# Side-chain replacements in an antibody Fv against a bacterial toxin

A tryptophan one place from the C terminus is the most distinctive residue of the site, which also includes a helix end, a greasy loop and strands rich in charged side chains. The target is the toxin component of a bacterial toxin-antitoxin system.

Target sequence: MEIHWSDEKNDLLKQKFGFGFERIVIALSEGMLLDDRRHVNIERYAHQRQLVVEIEGYAFIVPYVETERGVFLKTFFPSRKAVRSREQEQTWQ

Starting Fv: VH: EVQLLESGGGLVQPGGSLRLSCAASGFTLSDYYMNWVRQAPGKGLEWVSSIDFDDGSTYYADSLKGRFTISRDNSKNTLYLQMNSLRAEDTAVYYCARLEYIAFDIWGQGTLVTVSS VL: QSVLTQPPSASGTPGQRVTISCTGTSSNTGIFNYISWYQQLPGTAPKLLIYGNKRRPSGVPNRFSGSKSGTSASLAISGLRSEDFADYYCGTRDSSSDSYVFGGGTRLEIK

Predicted starting complex, target first:
Amino acid sequence: MEIHWSDEKNDLLKQKFGFGFERIVIALSEGMLLDDRRHVNIERYAHQRQLVVEIEGYAFIVPYVETERGVFLKTFFPSRKAVRSREQEQTWQ
Amino acid sequence: EVQLLESGGGLVQPGGSLRLSCAASGFTLSDYYMNWVRQAPGKGLEWVSSIDFDDGSTYYADSLKGRFTISRDNSKNTLYLQMNSLRAEDTAVYYCARLEYIAFDIWGQGTLVTVSS
Amino acid sequence: QSVLTQPPSASGTPGQRVTISCTGTSSNTGIFNYISWYQQLPGTAPKLLIYGNKRRPSGVPNRFSGSKSGTSASLAISGLRSEDFADYYCGTRDSSSDSYVFGGGTRLEIK
């Protein structure tokens, strides 16, 4: 199973966030997936799904589509939900 | 302290209805996928239903056939399971559970539902 | 429908290491087929032991470890103690139906 993305989009994301899809792949390999769900706007984006991935205590939403060879990551953007609060409360080991 | 406390279980006749509640404390319930998981006496765990933190989308095990409805009241920080058309096979301890990292990280103590004539 | 298969029982003596298997089907596949493990002591609610195939929540001793290869996952318990007598369940998300599945459970006896 392969993970792909647009190199042009990745460059824009690196400029905006300081990291690109490579960091998403690392987080996935580390088991930091919070959710894998259907897109919230099913009528407009019925074929799209969303990953919710934790990076350094923050959640990021990663829209994607399935392909014959794997998945294509479309973009990512932050979510400020509970992951930050939980990380702050769990400061041991 | 993070806790989940279920209530509303009891004895009900086949065909009857029952509403379970799950009060959450120490966290905001609407920030997480919240779930019901049941366990029939002497049997394993069976996922029942989820409600999405984002838009409130709901999901159900196929075995329920539209008989159960998950909901939440954010002002009370409480999750609900409305169970209708109950059958003997629904007899189980019902757990409220929080999902994070694709895993149920917080569980309540459970509430027993017994469906019997 | 996704199926997770566990042996119905396992046993060991204090101080030993045991493993409990959890085997999925190809319908459990996808790049996001993460396995979690739960301990259920007699008369209590389940407790999360392992998430993300191998990660331990805060407070879970390091003698519990998880691994996954392909459609097979394992929970290893080293240094068995009498308090480890419990039922152990694996679980995973079924992304195709947006549902969750558990294995049938493994009863661990300490002899």
């Amino acid at each position: 199973m392969e993970i792909h993305w647009s190199d042009e989009k990745n460059d824009l994301l690196k400029q905006k966030f300081g990291f690109g899809f490579e960091r998403i792949v690392i987080a996935l390999s580390e088991g930091m997936l919070l959710d894998d769900r259907r897109h919230v706007n099913i009528e407009r984006y019925a074929h799209q799904r969303q990953l919710v991935v934790e990076i350094e205590g923050y959640a990021f939403i990663v829209p994607y589509v399935e392909t014959e060879r794997g998945v294509f990551l479309k973009t990512f953007f932050p979510s400020r939900k509970a992951v930050r609060s939980r990380e702050q409360e769990q400061t041991w080991q | 302290e993070v806790q989940l406390l279920e209530s509303g279980g009891g004895l009900v006749q086949p065909g009857g209805s029952l509403r379970l509640s799950c009060a959450a404390s120490g966290f905001t319930l609407s920030d997480y996928y919240m779930n019901w998981v049941r366990q029939a006496p002497g049997k394993g765990l069976e996922w029942v239903s989820s409600i999405d933190f984002d838009d409130g989308s709901t999901y159900y095990a196929d075995s329920l056939k539209g008989r159960f409805t998950i909901s939440r009241d954010n002002s009370k920080n409480t999750l609900y399971l409305q169970m209708n058309s109950l059958r003997a096979e629904d007899t189980a301890v019902y757990y409220c559970a929080r999902l994070e990292y694709i895993a149920f990280d917080i569980w309540g103590q459970g509430t027993l539902v017994t469906v019997s004539s | 429908q996704s199926v997770l298969t566990q042996p119905p029982s396992a046993s060991g003596t204090p101080g030993q290491r045991v493993t409990i298997s959890c085997t999925g089907t190809s319908s459990n596949t996808g790049i996001f087929n993460y396995i979690s493990w739960y301990q259920q002591l007699p008369g209590t609610a389940p407790k999360l032991l392992i998430y993300g195939n191998k990660r331990r929540p805060s407070g879970v001793p390091n003698r519990f470890s998880g691994s996954k290869s392909g459609t097979s996952a394992s929970l290893a318990i080293s240094g068995l103690r009498s308090e480890d007598f419990a039922d152990y369940y694996c679980g995973t998300r079924d992304s195709s139906s947006d549902s969750y599945v558990f294995g049938g459970g493994t009863r661990l006896e300490i002899k």

All structures and binding changes here are computed, with none measured in the lab. Numbering is sequential along each chain, and residues without a heavy-chain or light-chain label belong to the target.

## Trial 1: serine in place of heavy-chain Asp31, isoleucine in place of heavy-chain Tyr101, glutamate in place of light-chain Ser58

Heavy-chain Tyr101, in CDR-H3, rests against Met32, Leu34 and Glu54 and hydrogen-bonds to the last. Heavy-chain Asp31 grazes Lys81, and light-chain Ser58 has no steady contact.

Predicted affinity is flagged as down, so the starting design remains the running best. No reliable pose emerges. Isoleucine cannot supply the bond to Glu54, a plausible cost, but the replacements are not separated.

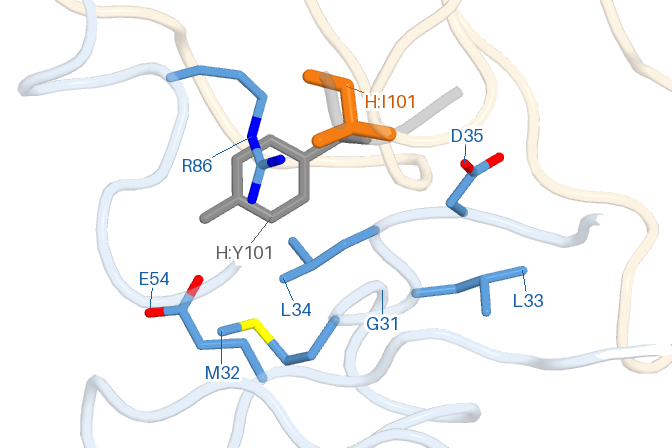
Isoleucine (orange) in place of heavy-chain Tyr101 (gray), with target residues including Met32, Leu34 and Glu54 in blue. Here and below, any dashes link polar atoms that lie close in one sampled model; some don't hold up in repeat predictions, and the text doesn't count them.

## Trial 2: isoleucine in place of light-chain Lys54

This CDR-L2 lysine makes no lasting contact. Against the target, the variant is predicted to perform on par with the running best, and it is not kept. Isoleucine also stays clear of the toxin, which probably explains the tolerance, although light-chain Phe32 loses touch with Tyr64.

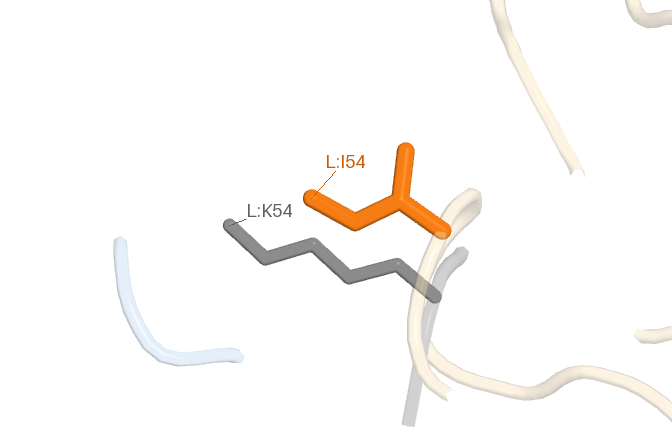
Isoleucine in place of light-chain Lys54, with no target residue near enough to draw.

## Trial 3: aspartate, glutamine and arginine in place of heavy-chain Tyr33, Glu100 and Tyr101

Heavy-chain Tyr33, in CDR-H1, hydrogen-bonds to Asp35. In CDR-H3, heavy-chain Glu100 pairs with Arg86, and heavy-chain Tyr101 spans Met32, Leu34 and Glu54.

In our computational screen, the combination is predicted to strengthen binding, and it becomes the running best. The pose shifts. The new arginine lies along Leu34 and forms salt bridges with Glu54 and Glu89, the aspartate pairs with Arg37, and the glutamine brushes the C-terminal tail. Heavy-chain Asp105 now meets Trp92.

The added charge pairs may outweigh salt bridges lost elsewhere and the like charges nearby, Asp35 beside the aspartate and Arg86 beside the arginine. No single replacement can be credited.

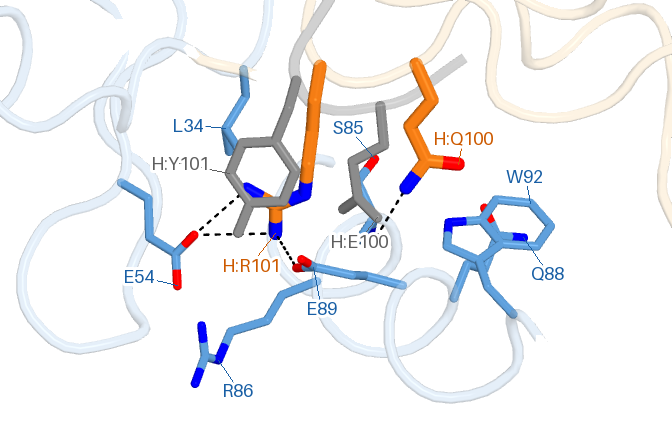
Arginine and glutamine in place of heavy-chain Tyr101 and Glu100, with target Leu34, Glu54, Arg86, Glu89 and Trp92.

## Trial 4: phenylalanine, isoleucine and leucine in place of heavy-chain Tyr32, Phe53 and Arg101

Heavy-chain Tyr32 hydrogen-bonds to Gln88, heavy-chain Phe53 leans on Arg37, and heavy-chain Arg101 bridges Glu54 and Glu89.

According to the prediction, the variant binds far worse than the running best, and it is dropped. Its pose is uncertain. Leucine cannot pair with either glutamate, though losing the tyrosine hydroxyl or the ring against Arg37 could also contribute.

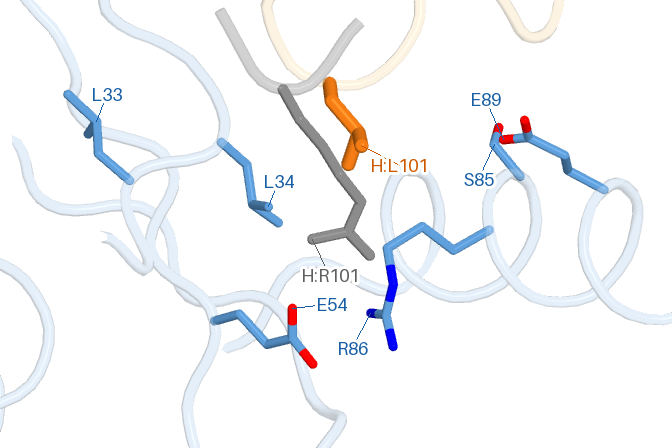
Leucine in place of heavy-chain Arg101, with target Leu34, Glu54 and Glu89.

## Trial 5: tyrosines in place of heavy-chain Asp33 and Arg101

These reversions remove the aspartate paired with Arg37 and the arginine paired with Glu54 and Glu89. Computed affinity registers as down, and the running best stands.

In a shifted pose, heavy-chain Tyr33 hydrogen-bonds to Asp35 and Arg37, while heavy-chain Tyr101 bonds to Glu54 and contacts Met32, Leu34 and Trp92. Neutral hydrogen bonds apparently fail to make up for charge pairing at one or both positions.

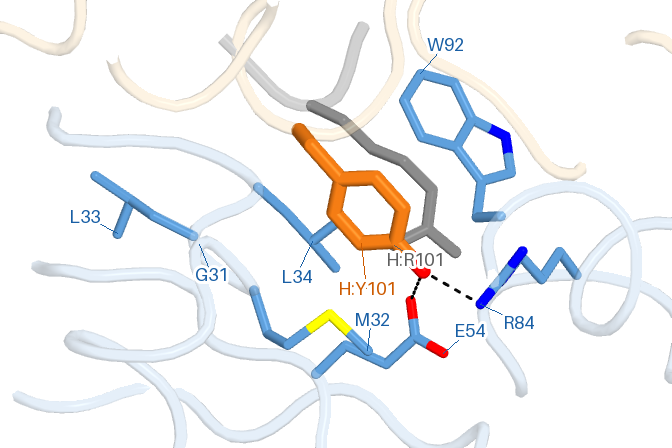
Tyrosine in place of heavy-chain Arg101, with target Met32, Leu34, Glu54 and Trp92.

## Trial 6: glycine in place of light-chain Asp98

This CDR-L3 aspartate forms a salt bridge with Arg49. The glycine variant is expected to perform on par with the running best and is not adopted. The bridge disappears, but the pose shifts and the backbone of light-chain Ser95 hydrogen-bonds to Arg49, perhaps in compensation.

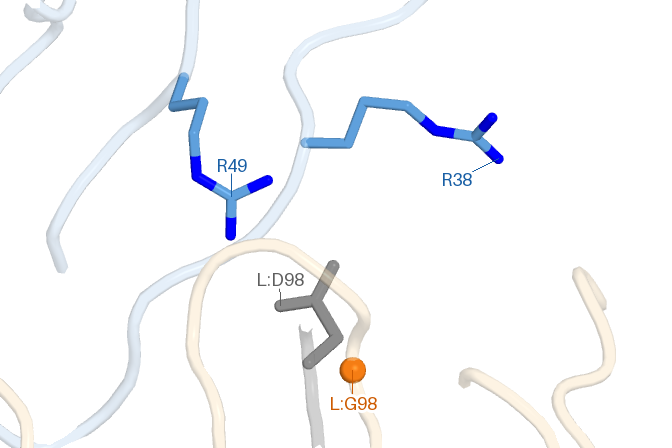
Glycine in place of light-chain Asp98, with target Arg38 and Arg49.

## Trial 7: leucine and serine in place of light-chain Thr29 and Asp98

The CDR-L1 threonine has no steady partner, whereas the aspartate pairs with Arg49. Our screen predicts essentially unchanged binding, and neither replacement is kept. Neither new side chain engages the target, and light-chain Ser95 again picks up Arg49, suggesting that the salt bridge is dispensable.

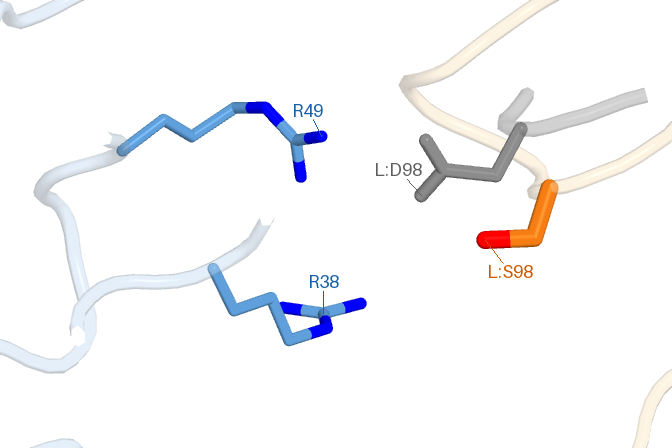
Serine in place of light-chain Asp98, with target Arg38 and Arg49.

## Trial 8: aspartate in place of light-chain Arg55

This CDR-L2 arginine hydrogen-bonds to the backbone of Glu30, at the helix end, and lies against Met32. By the prediction, the variant binds far worse than the running best, and it is discarded.

No dependable pose results. Aspartate is shorter, cannot donate that bond and would bring negative charge toward Glu30, any of which could explain the loss.

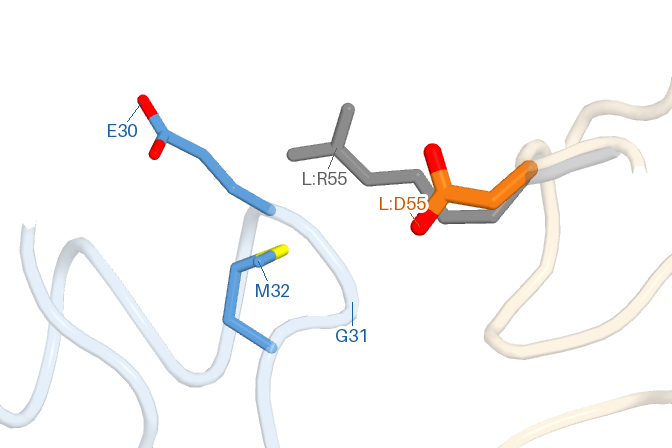
Aspartate in place of light-chain Arg55, laid onto the earlier design's pose, with target Glu30, Gly31 and Met32.

## Trial 9: phenylalanines in place of heavy-chain Ile106 and light-chain Tyr51, glutamine in place of light-chain Arg93

Heavy-chain Ile106 contacts Trp92, and light-chain Tyr51, in the framework, skims Glu89. Light-chain Arg93, in CDR-L3, hydrogen-bonds to the Asp36 backbone while sitting close to Arg49.

Predicted affinity is flagged as sharply down, and the set is rejected. Without a trustworthy pose, the cause stays open. Glutamine may fall short of Asp36, or phenylalanine may crowd Trp92.

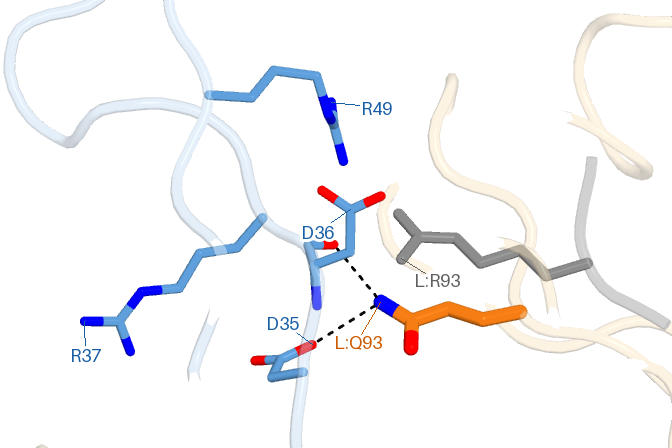
Glutamine in place of light-chain Arg93, with target Asp35, Asp36, Arg37 and Arg49.

## Trial 10: lysine and leucine in place of light-chain Arg55 and Pro57

In CDR-L2, the arginine holds the Glu30 backbone and the proline touches Trp92. Against the target, the variant is predicted to perform worse than the running best, which is retained.

The complex cannot be placed with confidence. Lysine preserves the charge, so the reach and bonding geometry of arginine may matter, but removing the rigid proline could equally be responsible.

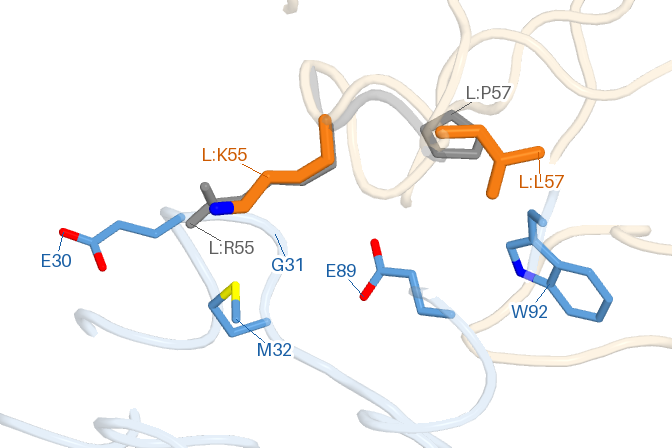
Lysine and leucine in place of light-chain Arg55 and Pro57, laid onto the earlier design's pose, with target Glu30, Met32 and Trp92.

## Trial 11: leucine in place of light-chain Phe32

This CDR-L1 ring occupies a hydrophobic patch formed by Leu28, Leu51, Tyr64 and Val71. In our screen, leucine is predicted to strengthen binding, and it is carried forward.

It keeps only Leu28 and Leu51, so the contacts alone do not explain the gain. A smaller, branched side chain may settle more easily between helix and strands.

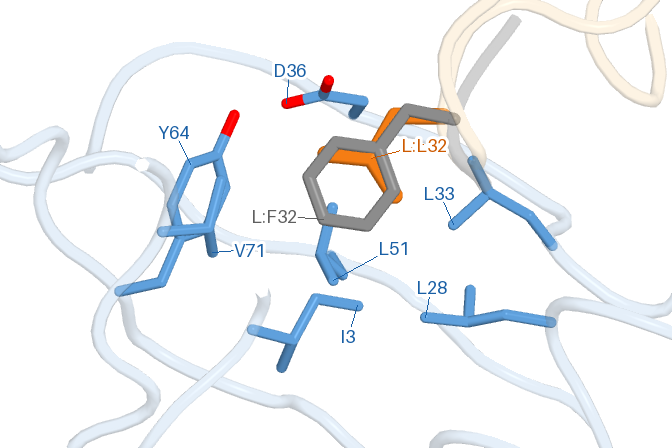
Leucine in place of light-chain Phe32, with target Leu28, Leu51, Tyr64 and Val71.

## Trial 12: leucines in place of heavy-chain Ile102 and Asp105

Within CDR-H3, the isoleucine lies against Leu33 and Asp35, and the aspartate against Trp92. According to the prediction, the variant binds better than the running best, and it takes over.

Both leucines inherit those partners. Elsewhere, heavy-chain Tyr59 gains a hydrogen bond to Arg38 and light-chain Leu32 reaches Leu33. A hydrocarbon plausibly suits the Trp92 indole better than a carboxylate, which is costly to shield from water, although neither replacement is tested alone.

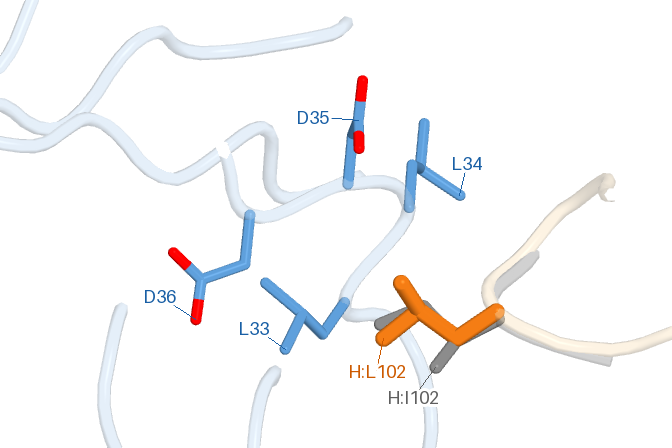
Leucine in place of heavy-chain Ile102, with target Leu33, Leu34, Asp35 and Asp36.

## Trial 13: tyrosine in place of heavy-chain Asp33

The aspartate pairs with Arg37. Modelled affinity registers as flat, and the aspartate stays.

Tyrosine hydrogen-bonds to Asp35 instead, and light-chain Arg93 gains a salt bridge to that residue, while CDR-H2 contacts with Arg37 lapse. The exchange appears even. This points to heavy-chain Arg101 as the likelier loss in trial 5, albeit in a different background.

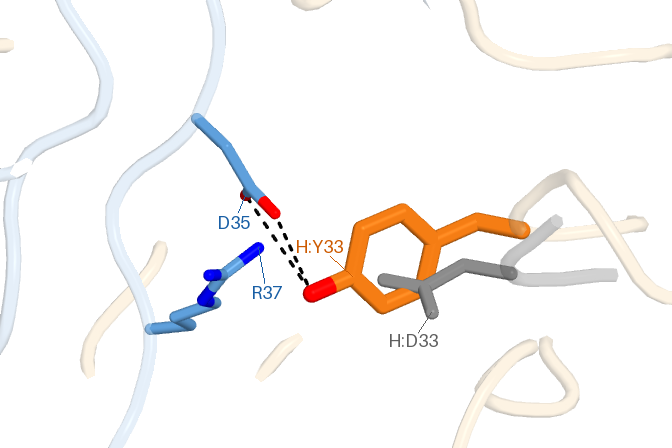
Tyrosine in place of heavy-chain Asp33, with target Asp35 and Arg37.

## Trial 14: aspartate in place of heavy-chain Ser57

This CDR-H2 serine only just reaches Arg38. In our screen, the replacement is predicted to leave binding about the same, and it is not retained. The aspartate forms a salt bridge with Arg38, and heavy-chain Asp54 pairs with Arg37. Such pairs may barely repay the cost of displacing water.

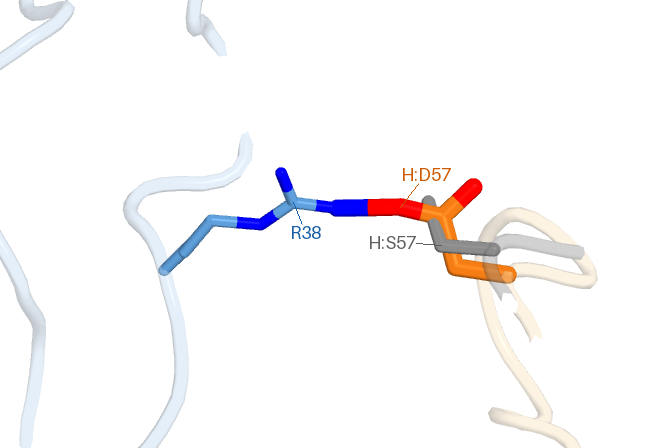
Aspartate in place of heavy-chain Ser57, with target Arg38.

## Trial 15: aspartate in place of heavy-chain Leu105, asparagine in place of light-chain Lys54

The leucine rests on Trp92, and the lysine by now lies against Glu30. The prediction has this variant binding worse than the running best, so it is set aside.

Aspartate still meets Trp92, but asparagine only grazes Glu30, and hydrogen bonds from light-chain Arg55 and light-chain Ser95 are lost. The result fits a preference for a nonpolar neighbor at Trp92, though a loosened CDR-L2 may share the blame.

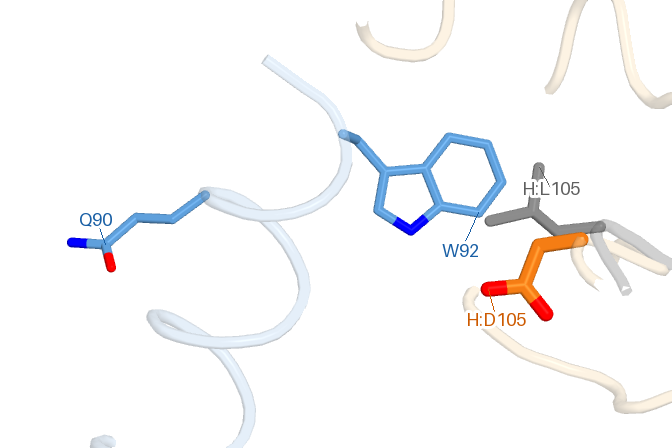
Aspartate in place of heavy-chain Leu105, with target Gln90 and Trp92.

## Trial 16: tyrosine and glutamate in place of heavy-chain Asp33 and Gln100, asparagine in place of light-chain Asp98

The outgoing residues contact Arg37, Trp92 and Arg49, respectively. Predicted affinity is flagged as steeply down, with no credible pose, and the running best is unchanged.

The tyrosine is tolerated alone, and light-chain position 98 accepts other neutral residues, so suspicion falls on a charged glutamate beside Trp92. The starting design accommodates that glutamate, however, so the effect may depend on context or on the combination.

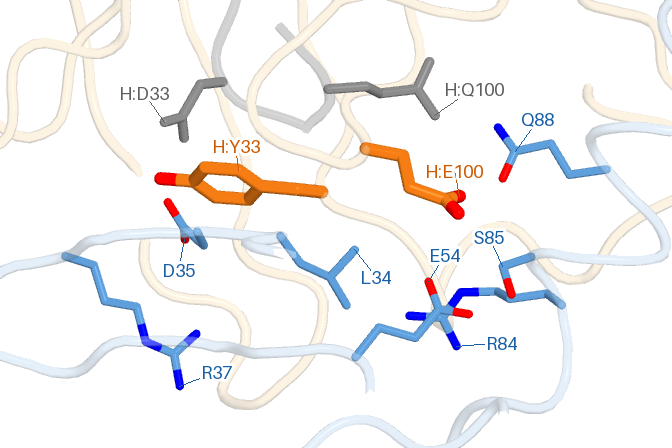
Glutamate and tyrosine in place of heavy-chain Gln100 and Asp33, with target Leu34, Asp35, Arg37 and Glu54.

## The final design and what the target wants

The overall best is the design from trial 12. It carries heavy-chain Asp33, Gln100, Arg101, Leu102 and Leu105, together with light-chain Leu32. It is predicted to bind far better than the starting design, and its modelled interface is moderately confident.

Final Fv: VH: EVQLLESGGGLVQPGGSLRLSCAASGFTLSDYDMNWVRQAPGKGLEWVSSIDFDDGSTYYADSLKGRFTISRDNSKNTLYLQMNSLRAEDTAVYYCARLQRLAFLIWGQGTLVTVSS VL: QSVLTQPPSASGTPGQRVTISCTGTSSNTGILNYISWYQQLPGTAPKLLIYGNKRRPSGVPNRFSGSKSGTSASLAISGLRSEDFADYYCGTRDSSSDSYVFGGGTRLEIK

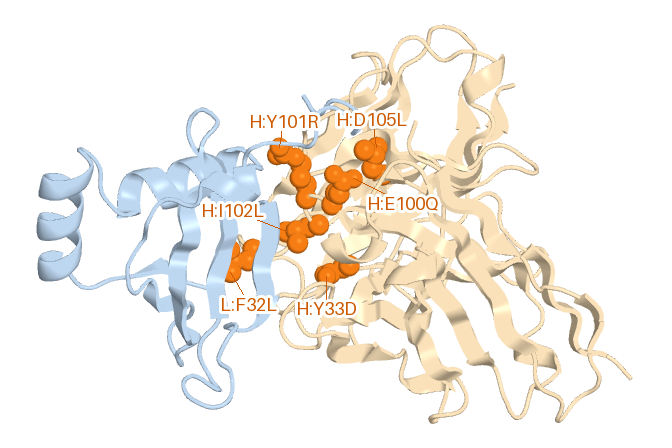
The whole final complex, with the target pale blue, the binder pale orange and side chains that differ from the start as orange spheres.

The predictions favor aliphatic side chains on the toxin's nonpolar surfaces. Leucine outperforms phenylalanine at light-chain position 32, against Leu28 and Leu51. Leucines at heavy-chain positions 102 and 105, supported as a pair, cover Leu33 and Trp92, with a neutral glutamine at heavy-chain position 100 alongside the indole.

They also favor long hydrogen-bond donors around those surfaces. The clearest case is light-chain Arg55 at the Glu30 backbone. Heavy-chain Arg101 at Glu54 and light-chain Arg93 at the Asp36 backbone appear worth keeping, though that evidence comes from combined replacements.

Heavy-chain position 33 accepts aspartate or tyrosine, and salt bridges from heavy-chain position 57 or light-chain position 98 bring no clear predicted benefit. The computed outcomes argue against aspartate at light-chain position 55 and, more tentatively, against uncharged residues at heavy-chain position 101 and carboxylates facing Trp92.